# Nanobody replacements against a Pseudomonas response regulator

The target is a Pseudomonas response regulator containing a CheY-like receiver domain and an HTH DNA-binding domain.

Target sequence: MLDVKVDLTCTELDLFTQVVWRLRHAGGCEEEVRRQILLDVTELLKSDYGASYVYDDRKDISTRCVSLNIDQVKLGEYQAHHHVADCITRKMRAQRQAARVDDVIDRRALEASEHYNEFLKPCGMHYGINVFFFQDGRDIGDLRIWRGADQPPFGVRDVLLLKALTPYFEESLSPVQQTPSLLTRREQAVVEHVAAGCSDKEIARLMGIGFTTVRTHLKNAMHKTGASNRTDLAVRGRPQ

Starting nanobody, numbered sequentially along the chain: EVQLVESGGGLVQAGGSLRLSCVASGITISRELMAWYRQPPGNERDWVATIRKSRIKYADSVKGRFTVSRDNAKNTLYLQMNSLEPEDTATYYCWDYLHQIWGQGTLVTVSS

Co-folded model of the target and the binder:
Amino acid sequence: MLDVKVDLTCTELDLFTQVVWRLRHAGGCEEEVRRQILLDVTELLKSDYGASYVYDDRKDISTRCVSLNIDQVKLGEYQAHHHVADCITRKMRAQRQAARVDDVIDRRALEASEHYNEFLKPCGMHYGINVFFFQDGRDIGDLRIWRGADQPPFGVRDVLLLKALTPYFEESLSPVQQTPSLLTRREQAVVEHVAAGCSDKEIARLMGIGFTTVRTHLKNAMHKTGASNRTDLAVRGRPQ
Amino acid sequence: EVQLVESGGGLVQAGGSLRLSCVASGITISRELMAWYRQPPGNERDWVATIRKSRIKYADSVKGRFTVSRDNAKNTLYLQMNSLEPEDTATYYCWDYLHQIWGQGTLVTVSS
């Protein structure tokens, strides 16, 4: 790790540590993980709005939106009209590190843009900070965090804090064995027992839940992972 | 198995007060982003208020009249509604951000 120094209050240090722990031990599906990340980051940065996408390099568009506190009608309009030039995302993505929107894009040009006036401003989003995460040159997700005009702009400390968290986000968002599970905690537990060779009946007994509940978790786990059958699911659940 | 159950709705006269409860199970509300929404008859669901660890925000239409609070020991979210107006008539829902779960709602009718 580069010698990056970030001054933290006791409260910020505690939250930072909890974020790191959650990223390394998270249960739940991929969307729940990204929602938890948005919750933690917006709390840490004292911000009201956030979104997390996965950028599709082949189609050159943002996909798989998870949002926090963004007007869903406006968000739907933005996503439906993805051809409308987003004047921010490509430039911010090119930074390859956490950056404030104001450090990359002229404030007057931003406020004159269609993107700001039709989407950002109506949603209350005024000051932005972004970070895009990469593994082996491939986009594996991002965070787009916003404050309203009634709050102070983001400072250098906010940038350094996101930079310090970047390795942990990159580890947690990796699509391979270093990422959090797409599965809920119950689904993950079922998969672990399947990998250990347990029958559905044994799983129900061990977990103290109903047989039909086990079958539901198993069905959902196979759907979410793309596993074609129980044996395939068991192989995916083993340590490598 | 996250569940949210609203209660406390009913008929109330304009100018009156009512307190709604949302009892949560399967989550610990002290760390959650939660919200109240309302759906007036024949209309879409409207945002009322959001509570998170450090902040509470209110829709302009309810500021100064409605108050959100939590009781962590009872794992319960509250909406205190004062100075009720007929326009406040709606089914009120609580919502949990992390799990994207809604309660079943509780009806509030404000008579003039």
């Amino acid at each position: 790790m580069l010698d990056v120094k970030v001054d933290l209050t006791c409260t910020e240090l505690d939250l930072f540590t909890q974020v790191v722990w959650r990223l390394r031990h998270a249960g739940g599906c991929e969307e729940e993980v990204r929602r938890q990340i948005l919750l933690d980051v917006t709390e840490l940065l004292k911000s009201d709005y956030g979104a997390s996408y996965v950028y599709d390099d082949r189609k050159d568009i943002s996909t798989r939106c998870v949002s926090l506190n963004i007007d869903q009608v406006k968000l739907g309009e933005y996503q439906a009209h993805h051809h409308v030039a987003d004047c921010i995302t490509r430039k911010m993505r090119a930074q390859r590190q956490a950056a404030r929107v104001d450090d990359v894009i002229d404030r007057r040009a931003l406020e004159a843009s269609e993107h700001y006036n039709e989407f950002l401003k109506p949603c209350g989003m005024h000051y932005g900070i972004n970070v895009f995460f990469f593994q082996d040159g491939r986009d594996i997700g991002d965070l787009r965090i916003w404050r309203g005009a009634d709050q102070p702009p983001f400072g250098v400390r906010d940038v350094l804090l996101l930079k310090a968290l970047t390795p942990y986000f990159e580890e947690s968002l990796s699509p391979v064995q270093q990422t959090p599970s797409l599965l809920t905690r119950r689904e993950q537990a079922v998969v672990e027992h399947v990998a250990a060779g347990c029958s559905d009946k044994e799983i129900a007994r061990l977990m103290g839940i109903g047989f039909t509940t086990v079958r539901t978790h198993l069905k959902n786990a196979m759907h979410k992972t793309g596993a074609s059958n129980r044996t395939d699911l068991a192989v995916r659940g083993r340590p490598q | 198995e996250v569940q949210l159950v609203e209660s406390g709705g009913g008929l109330v006269q304009a100018g009156g007060s009512l307190r709604l409860s949302c009892v949560a199970s399967g989550i610990t509300i002290s760390r959650e982003l939660m919200a109240w929404y309302r759906q007036p008859p024949g209309n879409e669901r409207d945002w009322v208020a959001t509570i998170r660890k450090s902040r509470i925000k209110y829709a302009d239409s309810v500021k100064g009249r409605f108050t959100v609070s939590r009781d962590n020991a009872k794992n319960t979210l509250y909406l205190q509604m004062n100075s009720l107006e007929p326009e406040d008539t709606a089914t009120y829902y609580c919502w949990d951000y992390l799990h994207q779960i809604w309660g079943q709602g509780t009806l509030v009718t404000v008579s003039s």

All structures and binding effects described here are computed predictions, not measurements.

## Position 97 and the surrounding loops

The first variant is R31H/L33G/Y97L. In the binder's CDR1, Arg31 hydrogen-bonds to the target's Gln18, and Leu33 rests against its Leu39 and Leu68. Tyr97, in CDR3, lies against the target's Arg35, Leu39, Ser67 and Leu68 and hydrogen-bonds to the Ser67 backbone. The combined substitution reduces predicted affinity. His31 and Gly33 make no lasting contact, and Leu97 reaches only the target's leucines. Lost packing and hydrogen bonds probably contribute, though no single replacement can be blamed.

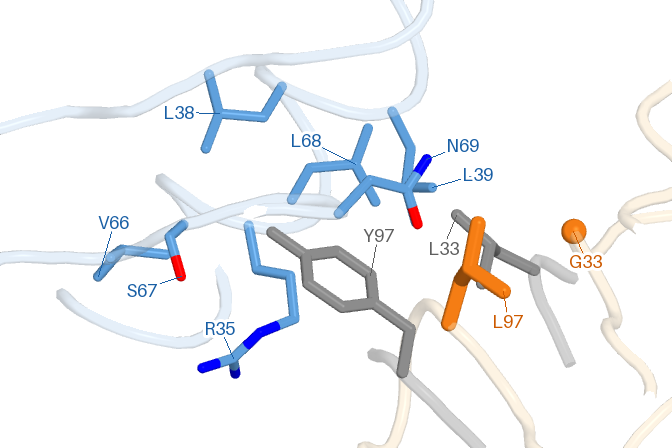
Y97L and L33G near the target's Arg35, Leu39 and Leu68, with old side chains gray, new ones orange and target residues blue. The close-ups each come from a single predicted structure, whose polar contacts are dashed; the text follows the consensus of the predictions, so the two can differ.

Y97I alone replaces that same tyrosine. Predicted binding is much lower, and the binder cannot be placed reliably. Isoleucine is hydrophobic, but it probably lacks the reach and shape to fill the ring's place.

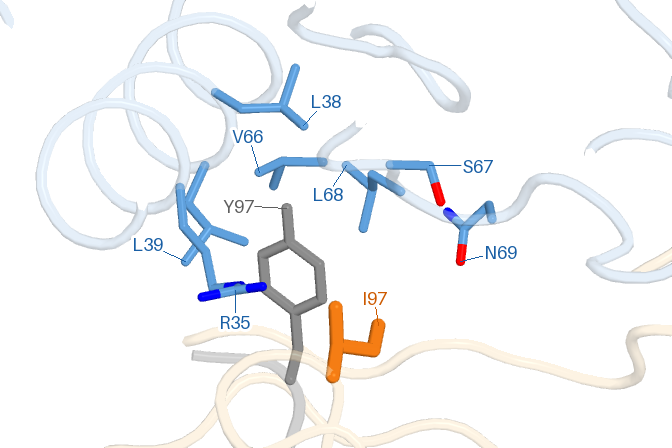
Y97I beside the target's Arg35, Leu39, Ser67 and Leu68.

R52G removes a CDR2 arginine that hydrogen-bonds to the target's Thr42 and Leu39 backbone and forms a salt bridge with its Glu43. The change is harmful to predicted binding. Gly52 has no lasting contact, suggesting that a side chain is needed to cover this stretch of target helix.

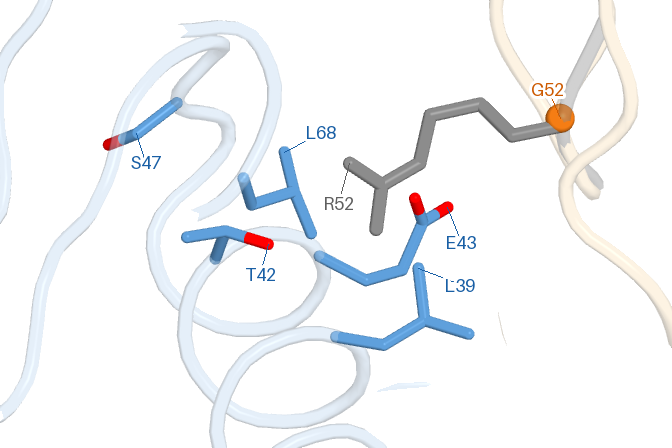
R52G near the target's Leu39, Thr42 and Glu43.

Y97S exchanges the ring lying against the target's Arg35 and leucines for a small polar group. It sharply reduces expected affinity, leaving no dependable model of the complex. Serine keeps a hydroxyl, but presumably holds it too close to the binder's backbone to stand in for tyrosine.

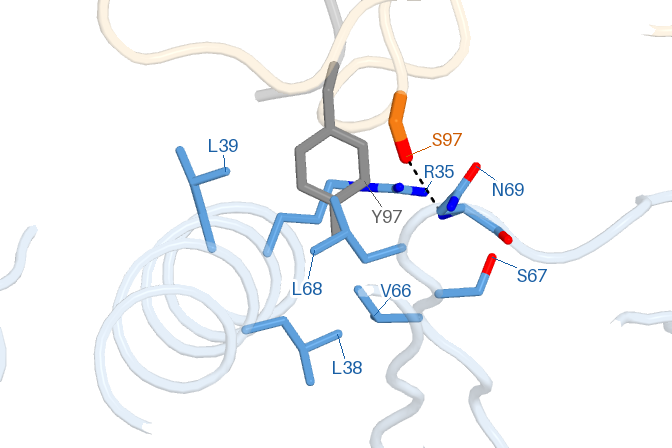
Y97S with the target's Arg35, Leu39, Ser67 and Leu68.

L98N alters the next CDR3 residue, which leans on the target's Arg35 and Gln36 and hydrogen-bonds to Arg35 through its backbone. Modelled binding is lower. Asn98 keeps that bond and adds one to Gln36, but the binder shifts and Tyr97 loses the target's Ser67. The new bond apparently cannot repay the lost packing.

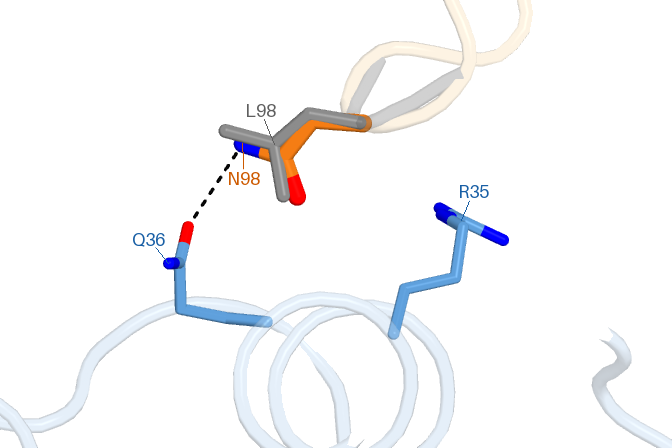
L98N by the target's Arg35 and Gln36, with the old binder laid onto the new pose.

L33I/R52G/Y97K changes both binder residues touching the target's Leu68, along with the arginine paired with its Glu43. The set is very harmful to predicted binding, and no trustworthy pose emerges. R52G is already costly alone, and Lys97 may add repulsion from the target's Arg35. The starting sequence remains the best design so far.

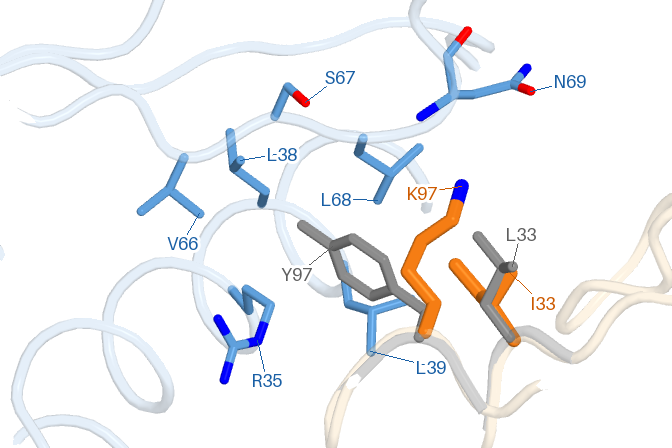
Y97K and L33I, laid onto the earlier pose, near the target's Arg35, Leu39 and Leu68.

## The loops facing the target's Glu43 and Arg35

In M34L/R52M/K53R, the binder's Met34 has no lasting target contact, while Arg52 and Lys53 both meet the target's Glu43. The substitution enhances predicted affinity and becomes the best design so far. Leu34 stays off the interface, and Met52 gives up the polar bonds but lies against Glu43. Arg53 forms a salt bridge with the target's Asp40 and a backbone hydrogen bond to Glu43. Methionine may supply the bulk that glycine lacked while Arg53 supplies charge, but the credit cannot be divided.

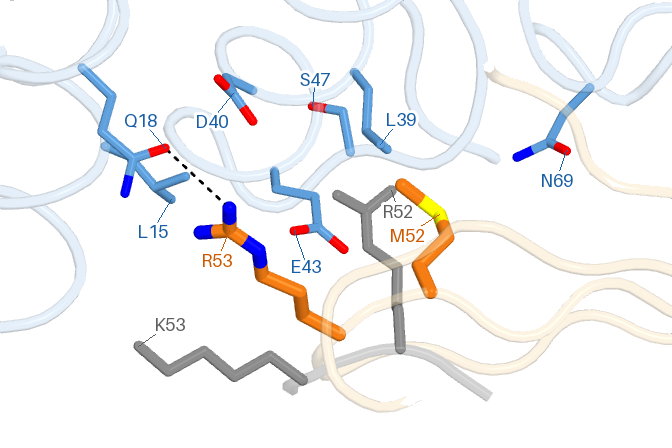
R52M and K53R near the target's Leu39, Asp40 and Glu43.

On this new background, Y97R replaces the tyrosine touching the target's Arg35, Ser67 and Leu68. Computed binding is far lower, with no reliable placement. Arginine has length, but lacks the aromatic ring and would bring positive charge close to Arg35.

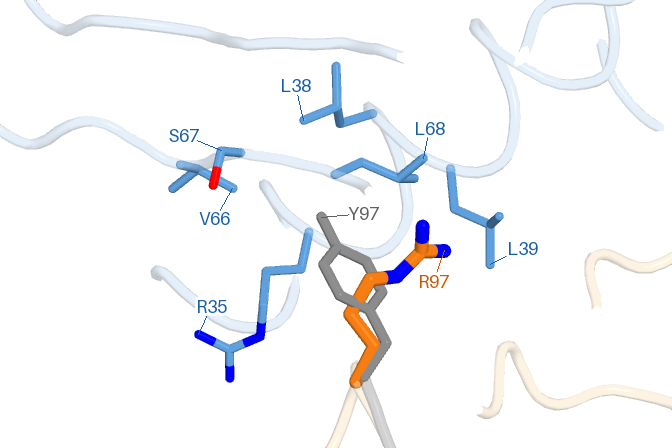
Y97R, laid onto the earlier pose, beside the target's Arg35, Ser67 and Leu68.

L33E/R53N/R55E changes the leucine against the target's Leu39 and Leu68, and the arginines paired with its Asp40 and Asp48. This is severely harmful to predicted binding, and the model finds no convincing arrangement. Plausibly, Glu33 suits hydrophobic neighbours poorly, Asn53 forfeits a salt bridge and Glu55 repels Asp48.

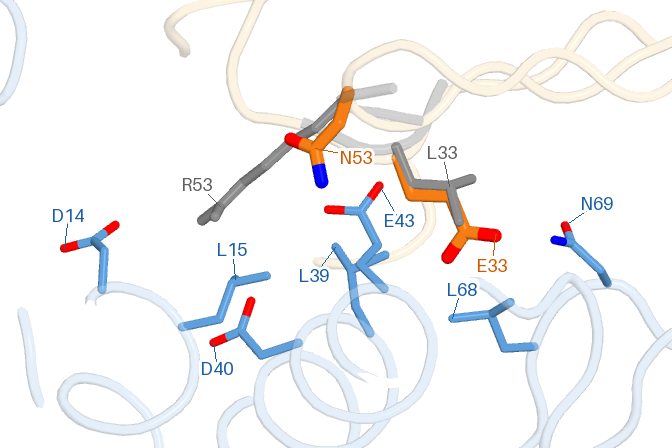
L33E and R53N, laid onto the earlier pose, near the target's Leu39, Asp40, Glu43 and Leu68.

R53E alone reverses the charge facing the target's Asp40 and Glu43. It reduces predicted affinity. Glu53 keeps the backbone hydrogen bond, but loses the salt bridge and sits near the like-charged Glu43. This acidic patch appears to favor a positive partner.

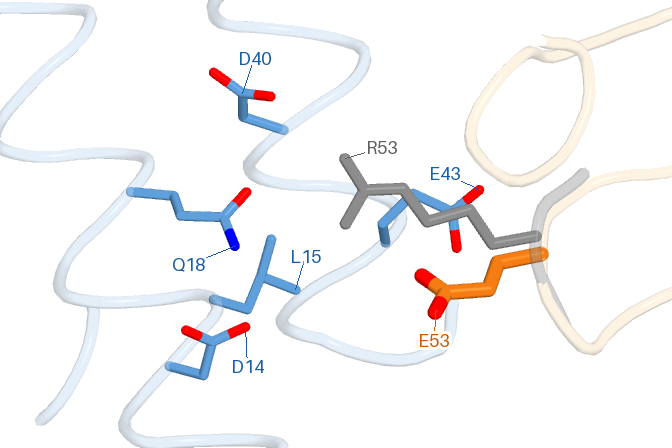
R53E among the target's Asp14, Asp40 and Glu43.

H99S shortens a CDR3 residue that hydrogen-bonds to the target's Glu32. Predicted binding is higher, so the replacement is kept. Ser99 makes no lasting contact, while the binder's Leu98 now also touches the target's Leu39. A smaller neighbour may let the loop settle closer, though the contacts do not establish this.

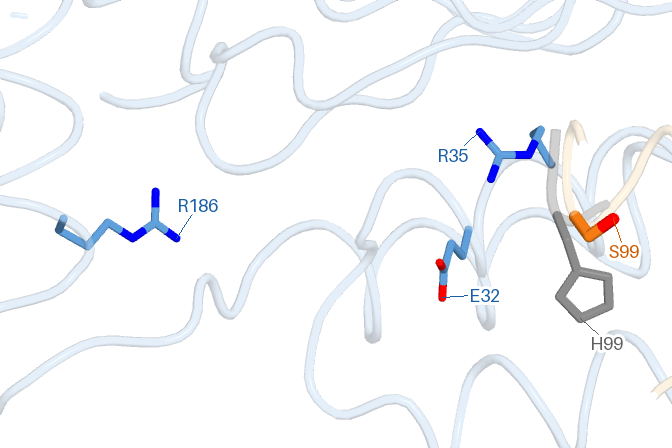
H99S near the target's Glu32, Arg35 and Arg186.

## The target's Asp48 and the Leu39 patch

K57L replaces a CDR2 lysine that forms salt bridges with the target's Asp48 and Asp150. The change is beneficial for modelled binding and joins the best design so far. Leu57 still lies against Asp48, without any charge pairing. The contacts do not explain the gain, although the binder's nearby Arg55 may already satisfy this acidic area.

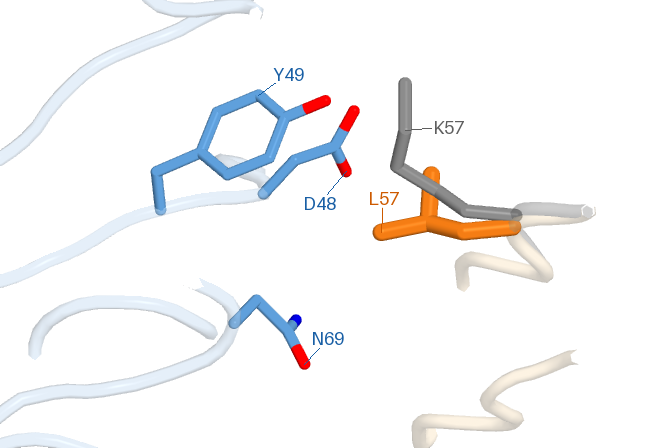
K57L by the target's Asp48, Tyr49 and Asn69, with the old binder laid onto the new pose.

L33N puts a polar amide where leucine meets the target's Leu39 and Leu68. It reduces expected affinity. Asn33 keeps Leu39 but loses Leu68, consistent with a patch that prefers a hydrophobic partner large enough to span both.

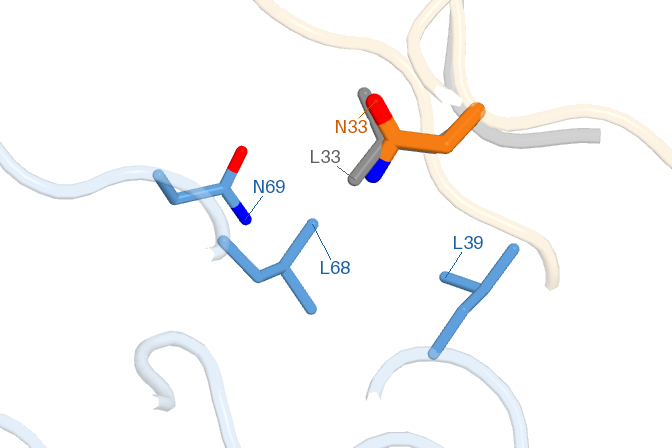
L33N beside the target's Leu39, Leu68 and Asn69.

R55F replaces the arginine that now bridges to the target's Asp48 and Asp150 and rests against its Gln151. Predicted binding is much lower, and no pose can be trusted. Phenylalanine cannot pair with these acids, and with Lys57 already gone, the likely cost is leaving them without a positive partner.

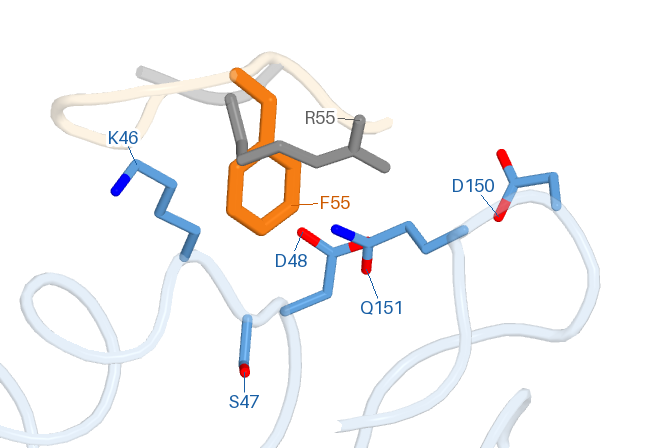
R55F, laid onto the earlier pose, near the target's Asp48, Asp150 and Gln151.

L98W enlarges the side chain lying against the target's Arg35, Gln36 and Leu39. It is very harmful to computed binding. The binder shifts, taking Trp98 to the target's Leu15, Arg22 and Asp40, while Arg53 and Tyr97 lose hydrogen bonds. The indole is probably too bulky for the original site.

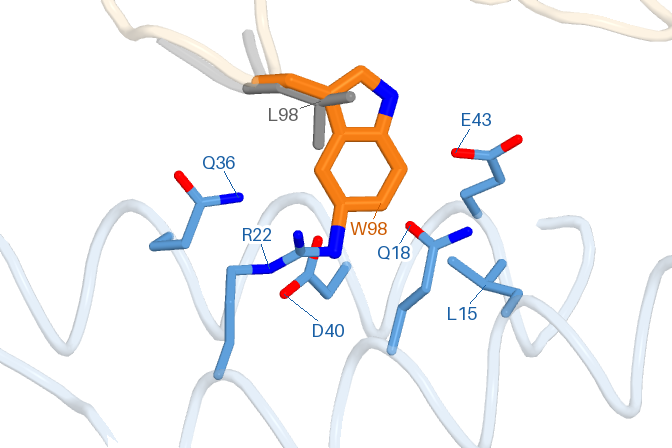
L98W near the target's Leu15, Arg22 and Asp40, with the old binder laid onto the new pose.

R55T/L57I/I101L changes both binder residues at the target's Asp48, plus an isoleucine with no lasting contact. It greatly reduces predicted affinity, and the complex cannot be modelled reliably. Losing the charge at position 55 is a likely cause, as with R55F, but the other replacements may contribute.

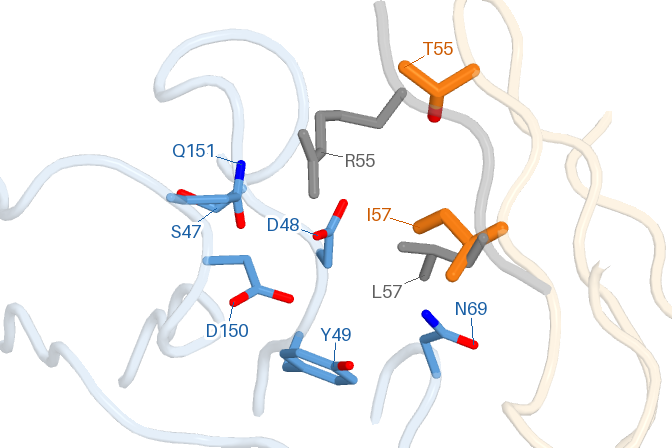
L57I and R55T near the target's Asp48, Asp150 and Gln151.

L33V/R55K/Y97F makes conservative changes to the binder's contacts with the target's leucines, Asp48, Asp150 and Ser67. Predicted binding is far lower. In a shifted pose, Val33 loses Leu68, Lys55 pairs only with Asp48, and Phe97 loses Ser67 and its backbone hydrogen bond. Together these losses suggest that exact reach and bonding groups matter, beyond general chemical class.

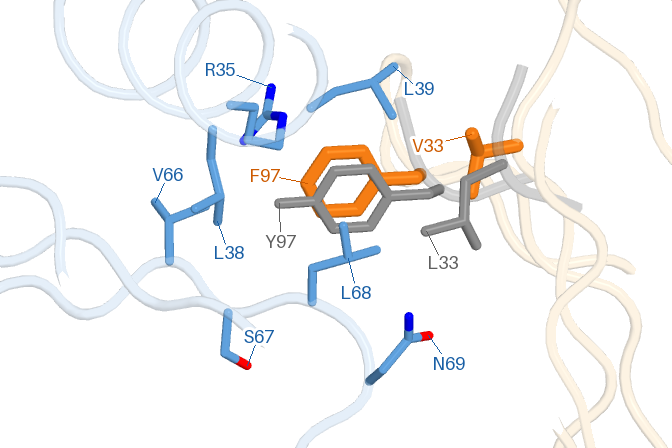
Y97F and L33V near the target's Leu39, Ser67 and Leu68.

## What this target wants from a binder

The best design overall carries M34L/R52M/K53R/K57L/H99S. It is predicted to bind far better than the start, with a confidently modelled interface.

Final sequence: EVQLVESGGGLVQAGGSLRLSCVASGITISRELLAWYRQPPGNERDWVATIMRSRILYADSVKGRFTVSRDNAKNTLYLQMNSLEPEDTATYYCWDYLSQIWGQGTLVTVSS

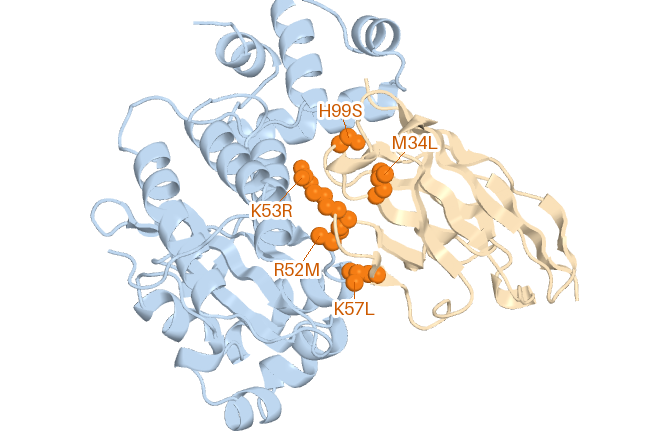
The final complex, with the target pale blue, the binder pale orange and side chains that differ from the start as orange spheres.

The predictions favor a hydrophobic core of binder Leu33, Tyr97 and Leu98 around the target's Arg35, Leu39 and Leu68. Position 97 does best as tyrosine, combining ring packing with a hydrogen bond to the target's Ser67 backbone. Positions 33 and 98 do best as leucine.

Beside that core, they favor arginines facing the target's acids. Arg53 meets Glu43 and pairs with Asp14 in the final model, having paired with Asp40 earlier. Arg55 bridges Asp48 and Asp150. Not every polar contact needs preserving: Met52 is accommodated against the target's Glu43, and Leu57 and Ser99 each improve predicted binding while giving one up.

The changes to avoid, by these predictions, are replacing Tyr97, putting asparagine at 33 or 98, crowding 98 with tryptophan, stripping 52 to glycine, reversing the charge at 53 and removing it at 55.